# Substitutions in a nanobody designed against ADP-ribosylation/crystallin J1

Target, bacterial ADP-ribosylation/crystallin J1: MIAPTRLYRPVGEAELALIEAAGWRAFPPRLAEQPIFYPVLNFEYAEQIARDWNSKHEDAGVGYVVEFDLTGDPTGRWPVQIAGGRTHQELWVPAEELDAFNELIDGKIRLSATYREGRMVGKAE

Starting nanobody: QVQLQESGGGLVQPGGSLRLSCAASGSGPYIFNMGWYRQAPGKQREQVATILYTEAIEYADSVKGRFTISRDNAKNTVYLQMNSLKPEDTAVYYCNARALGEAFGNSFSWGQGTQVTVSS

Folding the sequences together gives this model.
Amino acid sequence: MIAPTRLYRPVGEAELALIEAAGWRAFPPRLAEQPIFYPVLNFEYAEQIARDWNSKHEDAGVGYVVEFDLTGDPTGRWPVQIAGGRTHQELWVPAEELDAFNELIDGKIRLSATYREGRMVGKAE
Amino acid sequence: QVQLQESGGGLVQPGGSLRLSCAASGSGPYIFNMGWYRQAPGKQREQVATILYTEAIEYADSVKGRFTISRDNAKNTVYLQMNSLKPEDTAVYYCNARALGEAFGNSFSWGQGTQVTVSS
Repeated sequence: MIAPTRLYRPVGEAELALIEAAGWRAFPPRLAEQPIFYPVLNFEYAEQIARDWNSKHEDAGVGYVVEFDLTGDPTGRWPVQIAGGRTHQELWVPAEELDAFNELIDGKIRLSATYREGRMVGKAE
Repeated sequence: QVQLQESGGGLVQPGGSLRLSCAASGSGPYIFNMGWYRQAPGKQREQVATILYTEAIEYADSVKGRFTISRDNAKNTVYLQMNSLKPEDTAVYYCNARALGEAFGNSFSWGQGTQVTVSS
């Protein structure tokens, strides 16, 4: 079998709480104004958003990177998109396809890093 | 929501130059990245040049040394100076921006595109 695909997502306090409430097995449904779910392929990309945006511009003053594995290769269904430099790779998962995406999650979504006010304050091994 | 407007495309002979502009407007969150992509008929859209929030610049290998991206922060406008144009540069050029914000979350906005045609 091909190894699982590892993906990342920068999240704030509210989204992390919903992930936790779902038993760390699913991302929450998108808000009406969020038609696309954006998991990313590179830790550095997720870190930039969590550290430089979530931890500085959201009311909680904290940002997180979560990581998770998908069964198989998701890029046949959701081709890789480049949203900046070479490390800014992401998938564009339409909100109506998020349930199917969640079913591919192998195991649990895991907390990878925590940032407060632009600084890393925790990192998982 | 960020709205993007491109201009500056056209028809040019090989070896010629064009300058594309993209103005960002609207009530918007933090602009993370802005840049240019292009799509030739029958091909996938590809990155051409991007300027990051850190001021770092990324170019596709095929345009390095010929194209220059720059930004006017006072006007929220990015420019693409295209020199030494070749027939393979023929494509629709799209401006894009990655924007971040609590109300909208993470978003990726596109302009409507401007045609660049390089033909003798």

The site combines a helical face, including target Tyr45, Ile49 and Trp53, with loops carrying Tyr38, Ala83, Glu90 and Trp92. Residues are numbered sequentially along each chain, not by an antibody scheme. All structures and outcomes are computed, not measured. Each round modifies the baseline, the best design so far.

## Round 1: R98P and F108S

R98P with F108S leaves the predicted hold on the target looser than the baseline's. In CDR3, Arg98 forms a salt bridge with target Glu90 and touches Tyr38, while Phe108 rests against target Ala83 and Trp92. The variant cannot be placed reliably; losing the charge, the ring or both may be responsible.

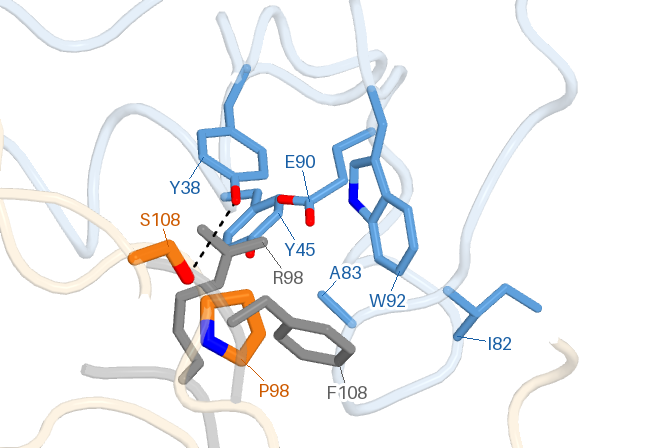
R98P and F108S near target Tyr38, Glu90 and Trp92, with old side chains gray, new ones orange and target residues blue. The close-ups each come from a single predicted structure, whose polar contacts are dashed; the text follows the consensus of the predictions, so the two can differ.

## Round 2: R98Y and E102F

The main point about R98Y with E102F is that it weakens the predicted interaction. Replacing CDR3 Glu102 removes a negative charge near target Asp59, but tyrosine cannot reproduce Arg98's salt bridge with target Glu90. No dependable pose emerges, and the starting design remains the baseline.

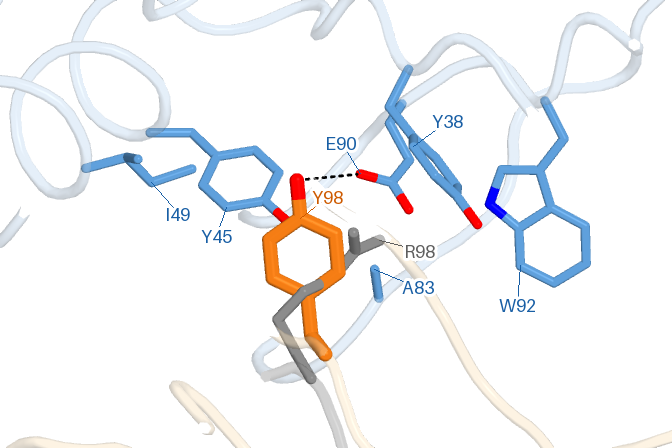
R98Y near target Tyr38, Tyr45 and Glu90.

## Round 3: N33L and E58W

N33L with E58W strengthens predicted binding. In CDR1, Leu33 trades asparagine's backbone hydrogen bond to target Ala83 for nonpolar contact with that residue. In CDR2, Trp58 still lies against target Gly85 but gives up the salt bridge to Arg86. Although binder Leu52 and Trp110 also lose contacts, the pair is kept, suggesting that this small-residue loop suits hydrophobic cover.

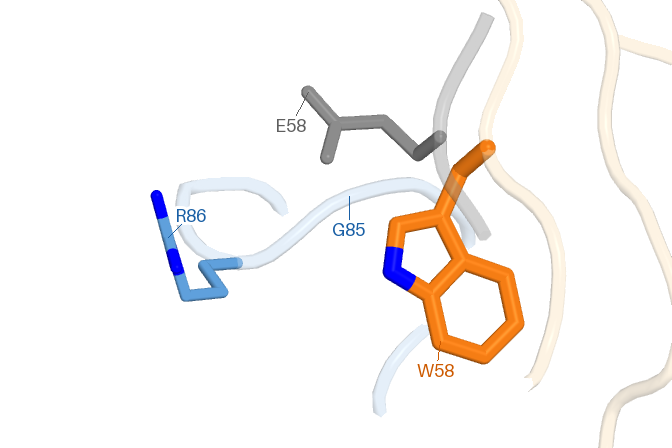
E58W beside target Gly85 and Arg86.

## Round 4: F32Y and L100R

Between the baseline and the F32Y/L100R variant, the better predicted binder is the baseline, by far. CDR1 Phe32 nestles among target Tyr45, Gln48, Ile49 and His88, and CDR3 Leu100 meets target Ile49 and Trp53. The variant's position is uncertain, plausibly because a hydroxyl or a charge is costly to bury there.

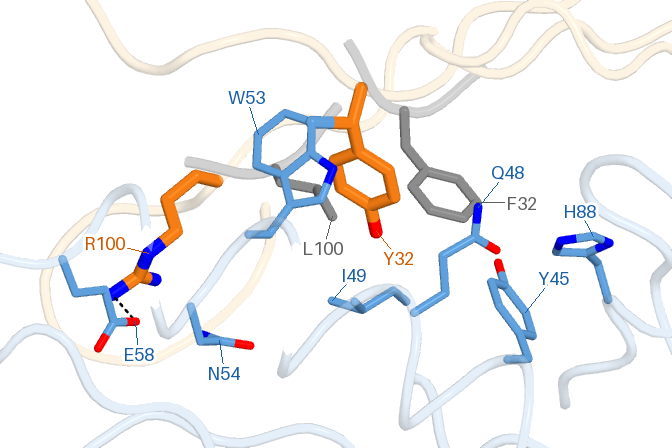
F32Y and L100R among target Tyr45, Ile49, Trp53 and His88.

## Round 5: G101S and A103K

Once G101S and A103K are made in CDR3, the binder is expected to grip more tightly. Ser101 only grazes target Trp53, as glycine does, and Lys103 newly brushes target Gln34. Binder Glu102 settles near acidic target Glu58 and Asp59, and Phe108 leaves target Ala83. These contacts do not explain the gain. Both substitutions carry forward.

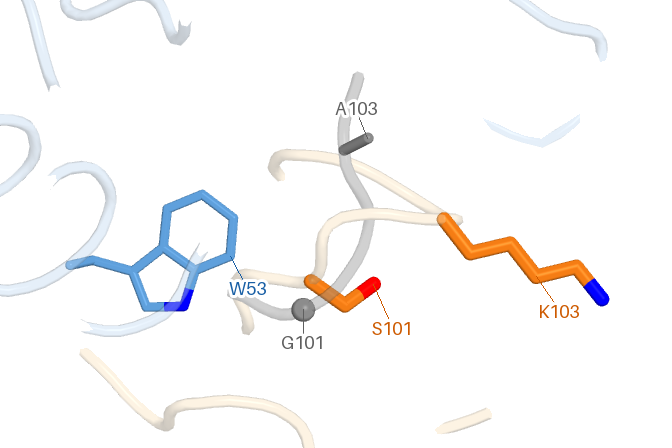
A103K and G101S with target Trp53, the old binder overlaid on the new pose.

## Round 6: Y30S and F32G

Y30S with F32G leaves the modelled hold much looser. In CDR1, Ser30 keeps tyrosine's contact with target Trp53 but loses His57. Gly32 abandons all of phenylalanine's partners and merely skims target Trp53. The binder shifts, with Trp58 leaving target Gly85, which suggests that one or both rings anchor it.

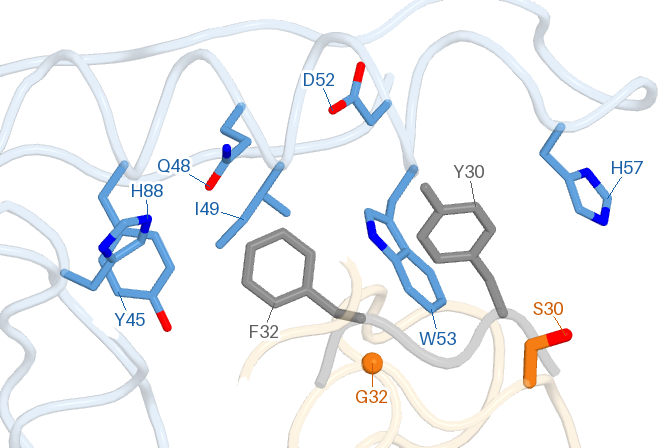
F32G and Y30S near target Tyr45, Ile49, Trp53 and His57.

## Round 7: Y53T and S101T

What matters about Y53T with S101T is that it greatly weakens the predicted interaction. CDR2 Tyr53 lies along target Gln48 and Asp52 and hydrogen-bonds to the latter, whereas Ser101 hardly reaches target Trp53. No reliable complex results. Threonine's shorter reach at 53 is the likelier cause, though it is not isolated.

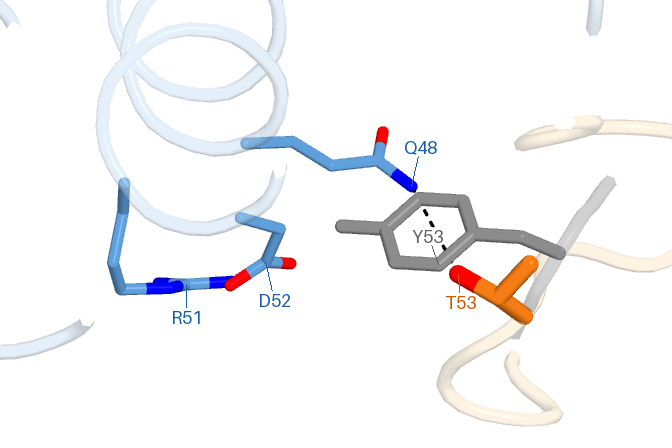
Y53T beside target Gln48, Arg51 and Asp52.

## Round 8: L33G

L33G sharply weakens predicted binding. It removes the side chain covering target Ala83, and the binder no longer has a well-defined placement. Glycine may leave a gap, make CDR1 too flexible, or both.

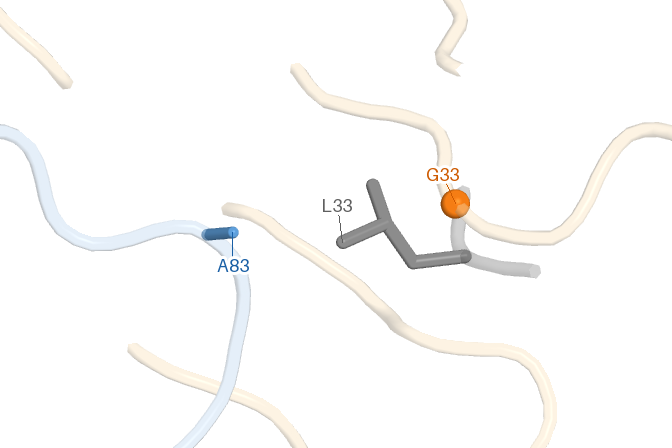
L33G beside target Ala83.

## Round 9: L100F

Of the baseline and the L100F variant, the variant is the better predicted binder. Phe100 meets the same target residues as leucine, Ile49 and Trp53, and its broader ring probably covers them more fully. Framework Gln47 loses a hydrogen bond to the backbone of target Ile82, yet the variant becomes the baseline.

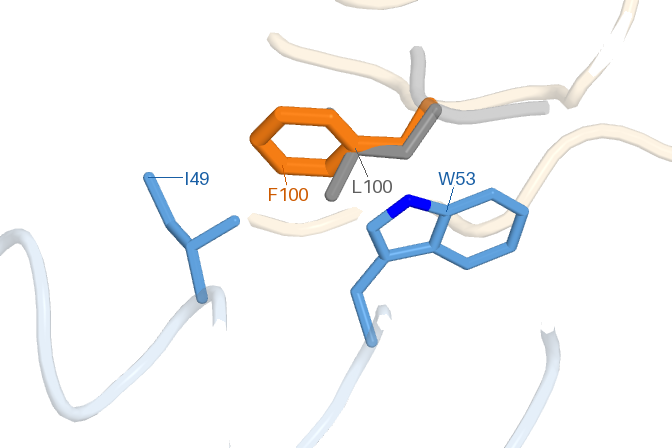
L100F against target Ile49 and Trp53.

## Round 10: L52Q and W58T

With L52Q and W58T in place, the expected grip is far looser. In the baseline's CDR2, Leu52 touches target His88 and Trp58 covers target Gly85. The variant has no trustworthy pose, consistent with polar replacements stripping hydrophobic cover from this loop.

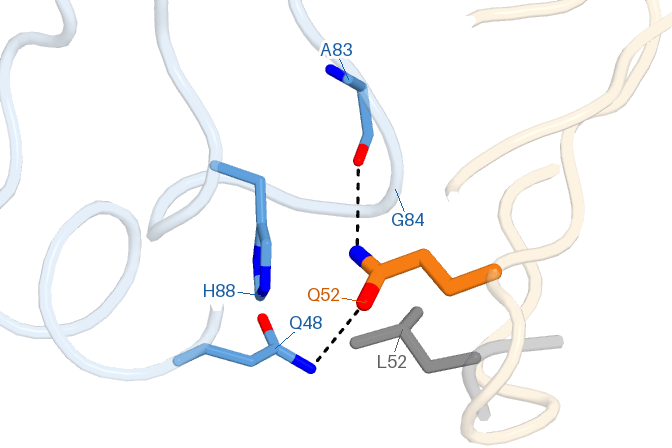
L52Q near target Gln48, Gly84 and His88.

## Round 11: Y30N and R98L

Y30N with R98L leaves the predicted hold much looser. Asparagine removes the ring lying against target Trp53 and His57, and leucine cannot pair with target Glu90. The binding geometry is unresolved. Each replacement of Arg98 so far accompanies a loss, though always alongside another substitution.

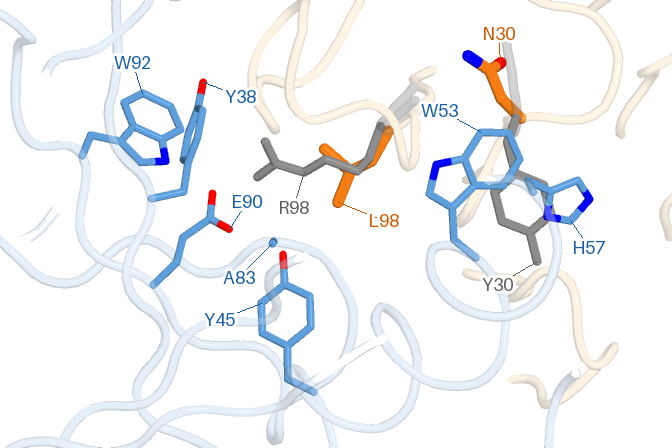
Y30N and R98L near target Trp53, His57 and Glu90.

## Round 12: F108I

The key finding for F108I is that it greatly weakens the modelled interaction. In this baseline, Phe108 touches target Trp92 and, once again, Ala83. Isoleucine is also hydrophobic but shorter and branched, and may fit this arrangement poorly. With no credible pose, its contacts are unknown.

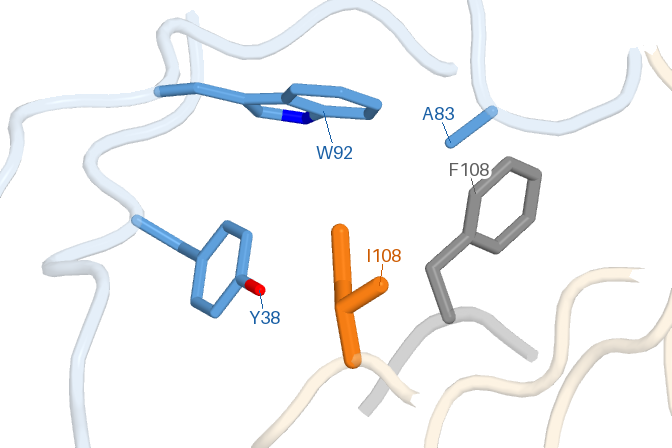
F108I near target Tyr38, Ala83 and Trp92.

## Round 13: F32L and G105V

F32L with G105V substantially weakens predicted binding, and the variant cannot be positioned with confidence. Leucine may underfill the space Phe32 occupies among target Tyr45, Gln48, Ile49 and His88. Alternatively, valine may strain CDR3 where Gly105 passes lightly by target Gln34.

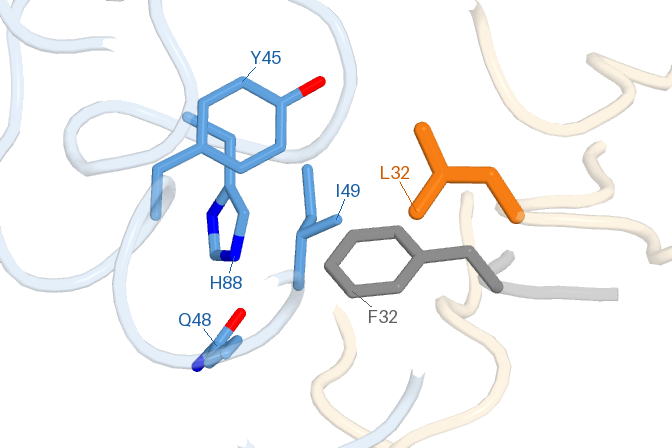
F32L among target Tyr45, Gln48, Ile49 and His88.

## Round 14: Y30F and E102K

Comparing the baseline with the Y30F/E102K variant, the prediction favors the variant. Phe30 stays on target Trp53 and exchanges His57 for Asp52. Glu102, despite a hydrogen bond to the backbone of target Asp59, faces like charges at target Glu58 and Asp59; Lys102 instead forms a salt bridge with Asp59. Binder Lys103 also gains a backbone hydrogen bond to target Gln34. Charge reversal is a plausible cause, and both substitutions are retained.

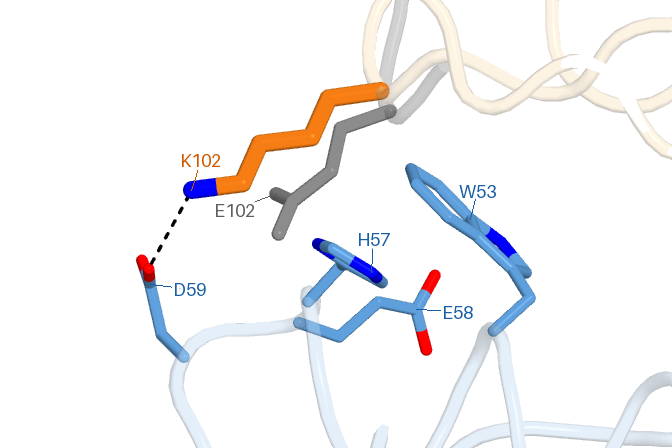
E102K near target Trp53, Glu58 and Asp59.

## Round 15: G28T and F108I

Once G28T and F108I are made, the binder is expected to grip more tightly, and both are adopted. CDR1 position 28 makes no stable target contact before or after. Where Phe108 now touches only target Trp92, Ile108 reaches Tyr38 as well, and binder Arg98 gains a hydrogen bond to target Tyr45. The contrast with round 12 suggests that isoleucine's effect depends on context, supplied by Thr28, the round 14 substitutions or both.

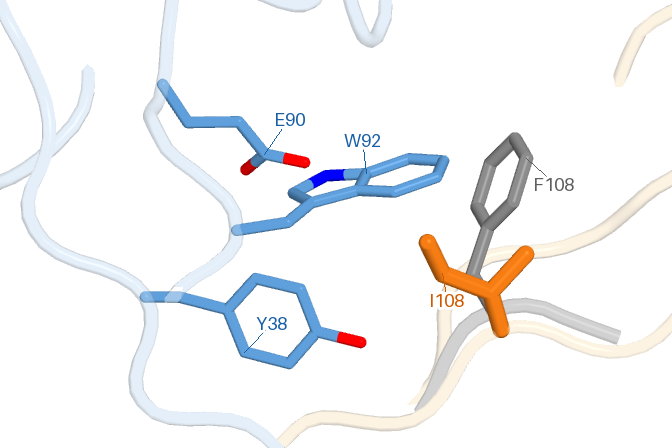
F108I near target Tyr38, Glu90 and Trp92.

## Round 16: G105D

G105D leaves the computed hold looser. Asp105 forms salt bridges with target Arg9 and Arg30 and sits closer against Gln34 than glycine does, but binder Lys103 loses its backbone hydrogen bond to that glutamine. The new charge pairs may not repay the cost of desolvation or of constraining the loop.

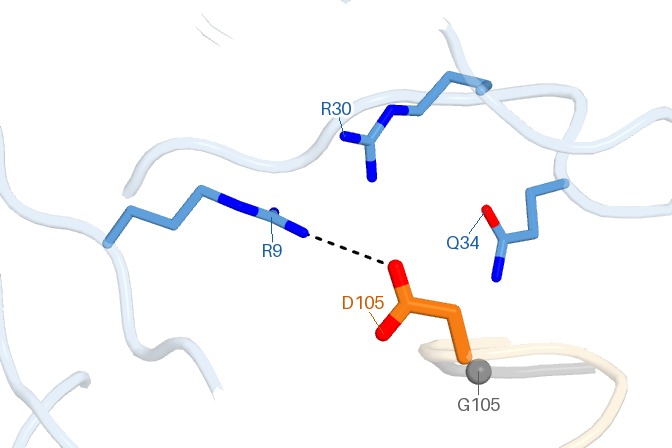
G105D near target Arg9, Arg30 and Gln34.

## Round 17: T54D and K103P

The point to note about T54D with K103P is that it weakens the predicted interaction. CDR2 position 54 scarcely contacts target Gln48 in either form. Pro103 loses lysine's contact with target Glu33 and the backbone hydrogen bond to Gln34, perhaps because proline lacks an amide hydrogen. Binder Lys102 gains contact with target Trp53, but the baseline stands.

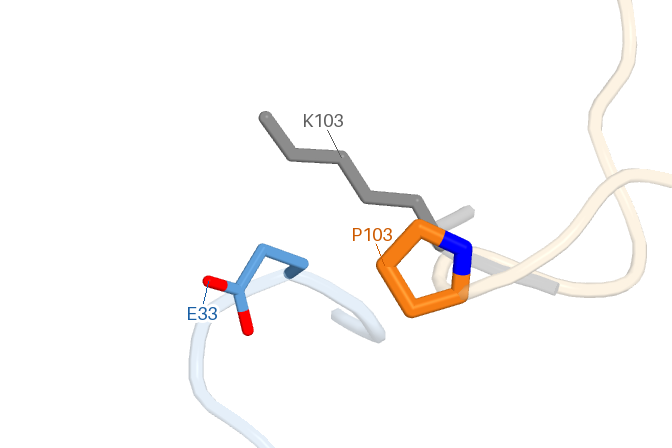
K103P beside target Glu33.

## Final design

The best design comes from round 15 and carries G28T, Y30F, N33L, E58W, L100F, G101S, E102K, A103K and F108I. Its interface is modelled with confidence, and it is predicted to bind far better than the starting nanobody.

Final sequence: QVQLQESGGGLVQPGGSLRLSCAASGSTPFIFLMGWYRQAPGKQREQVATILYTEAIWYADSVKGRFTISRDNAKNTVYLQMNSLKPEDTAVYYCNARAFSKKFGNSISWGQGTQVTVSS

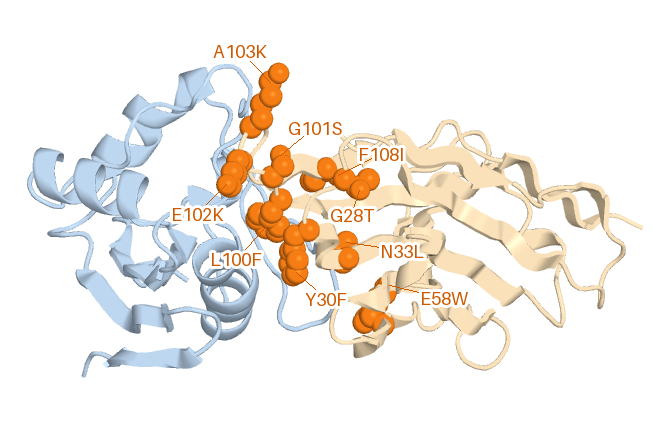
The final complex, with the target pale blue, the binder pale orange and side chains that differ from the start as orange spheres.

## What the target wants from a binder

On the helical face, the predictions favor aromatic side chains: Phe32 among target Tyr45, Ile49 and His88, Phe100 on target Ile49 and Trp53, Phe30 on target Trp53, and Tyr53 hydrogen-bonded to target Asp52. Along the target loop from Ala83 to His88, they favor hydrophobic cover from Leu33, Leu52 and Trp58. Binder position 108 suits a hydrophobic residue against target Trp92, with the choice depending on the rest of the design.

The target's acidic residues appear to suit positive partners, with Arg98 at Glu90 and Lys102 at Asp59. Binder Lys103, with its backbone hydrogen bond to target Gln34, and Gly105 are also preferred. The predictions argue against shrinking the aromatic anchors, adding polarity to the hydrophobic patches, removing Arg98, or assuming that extra salt bridges help. Only positions 33, 100, 105 and 108 are tested singly, so the other preferences are inferred from paired substitutions.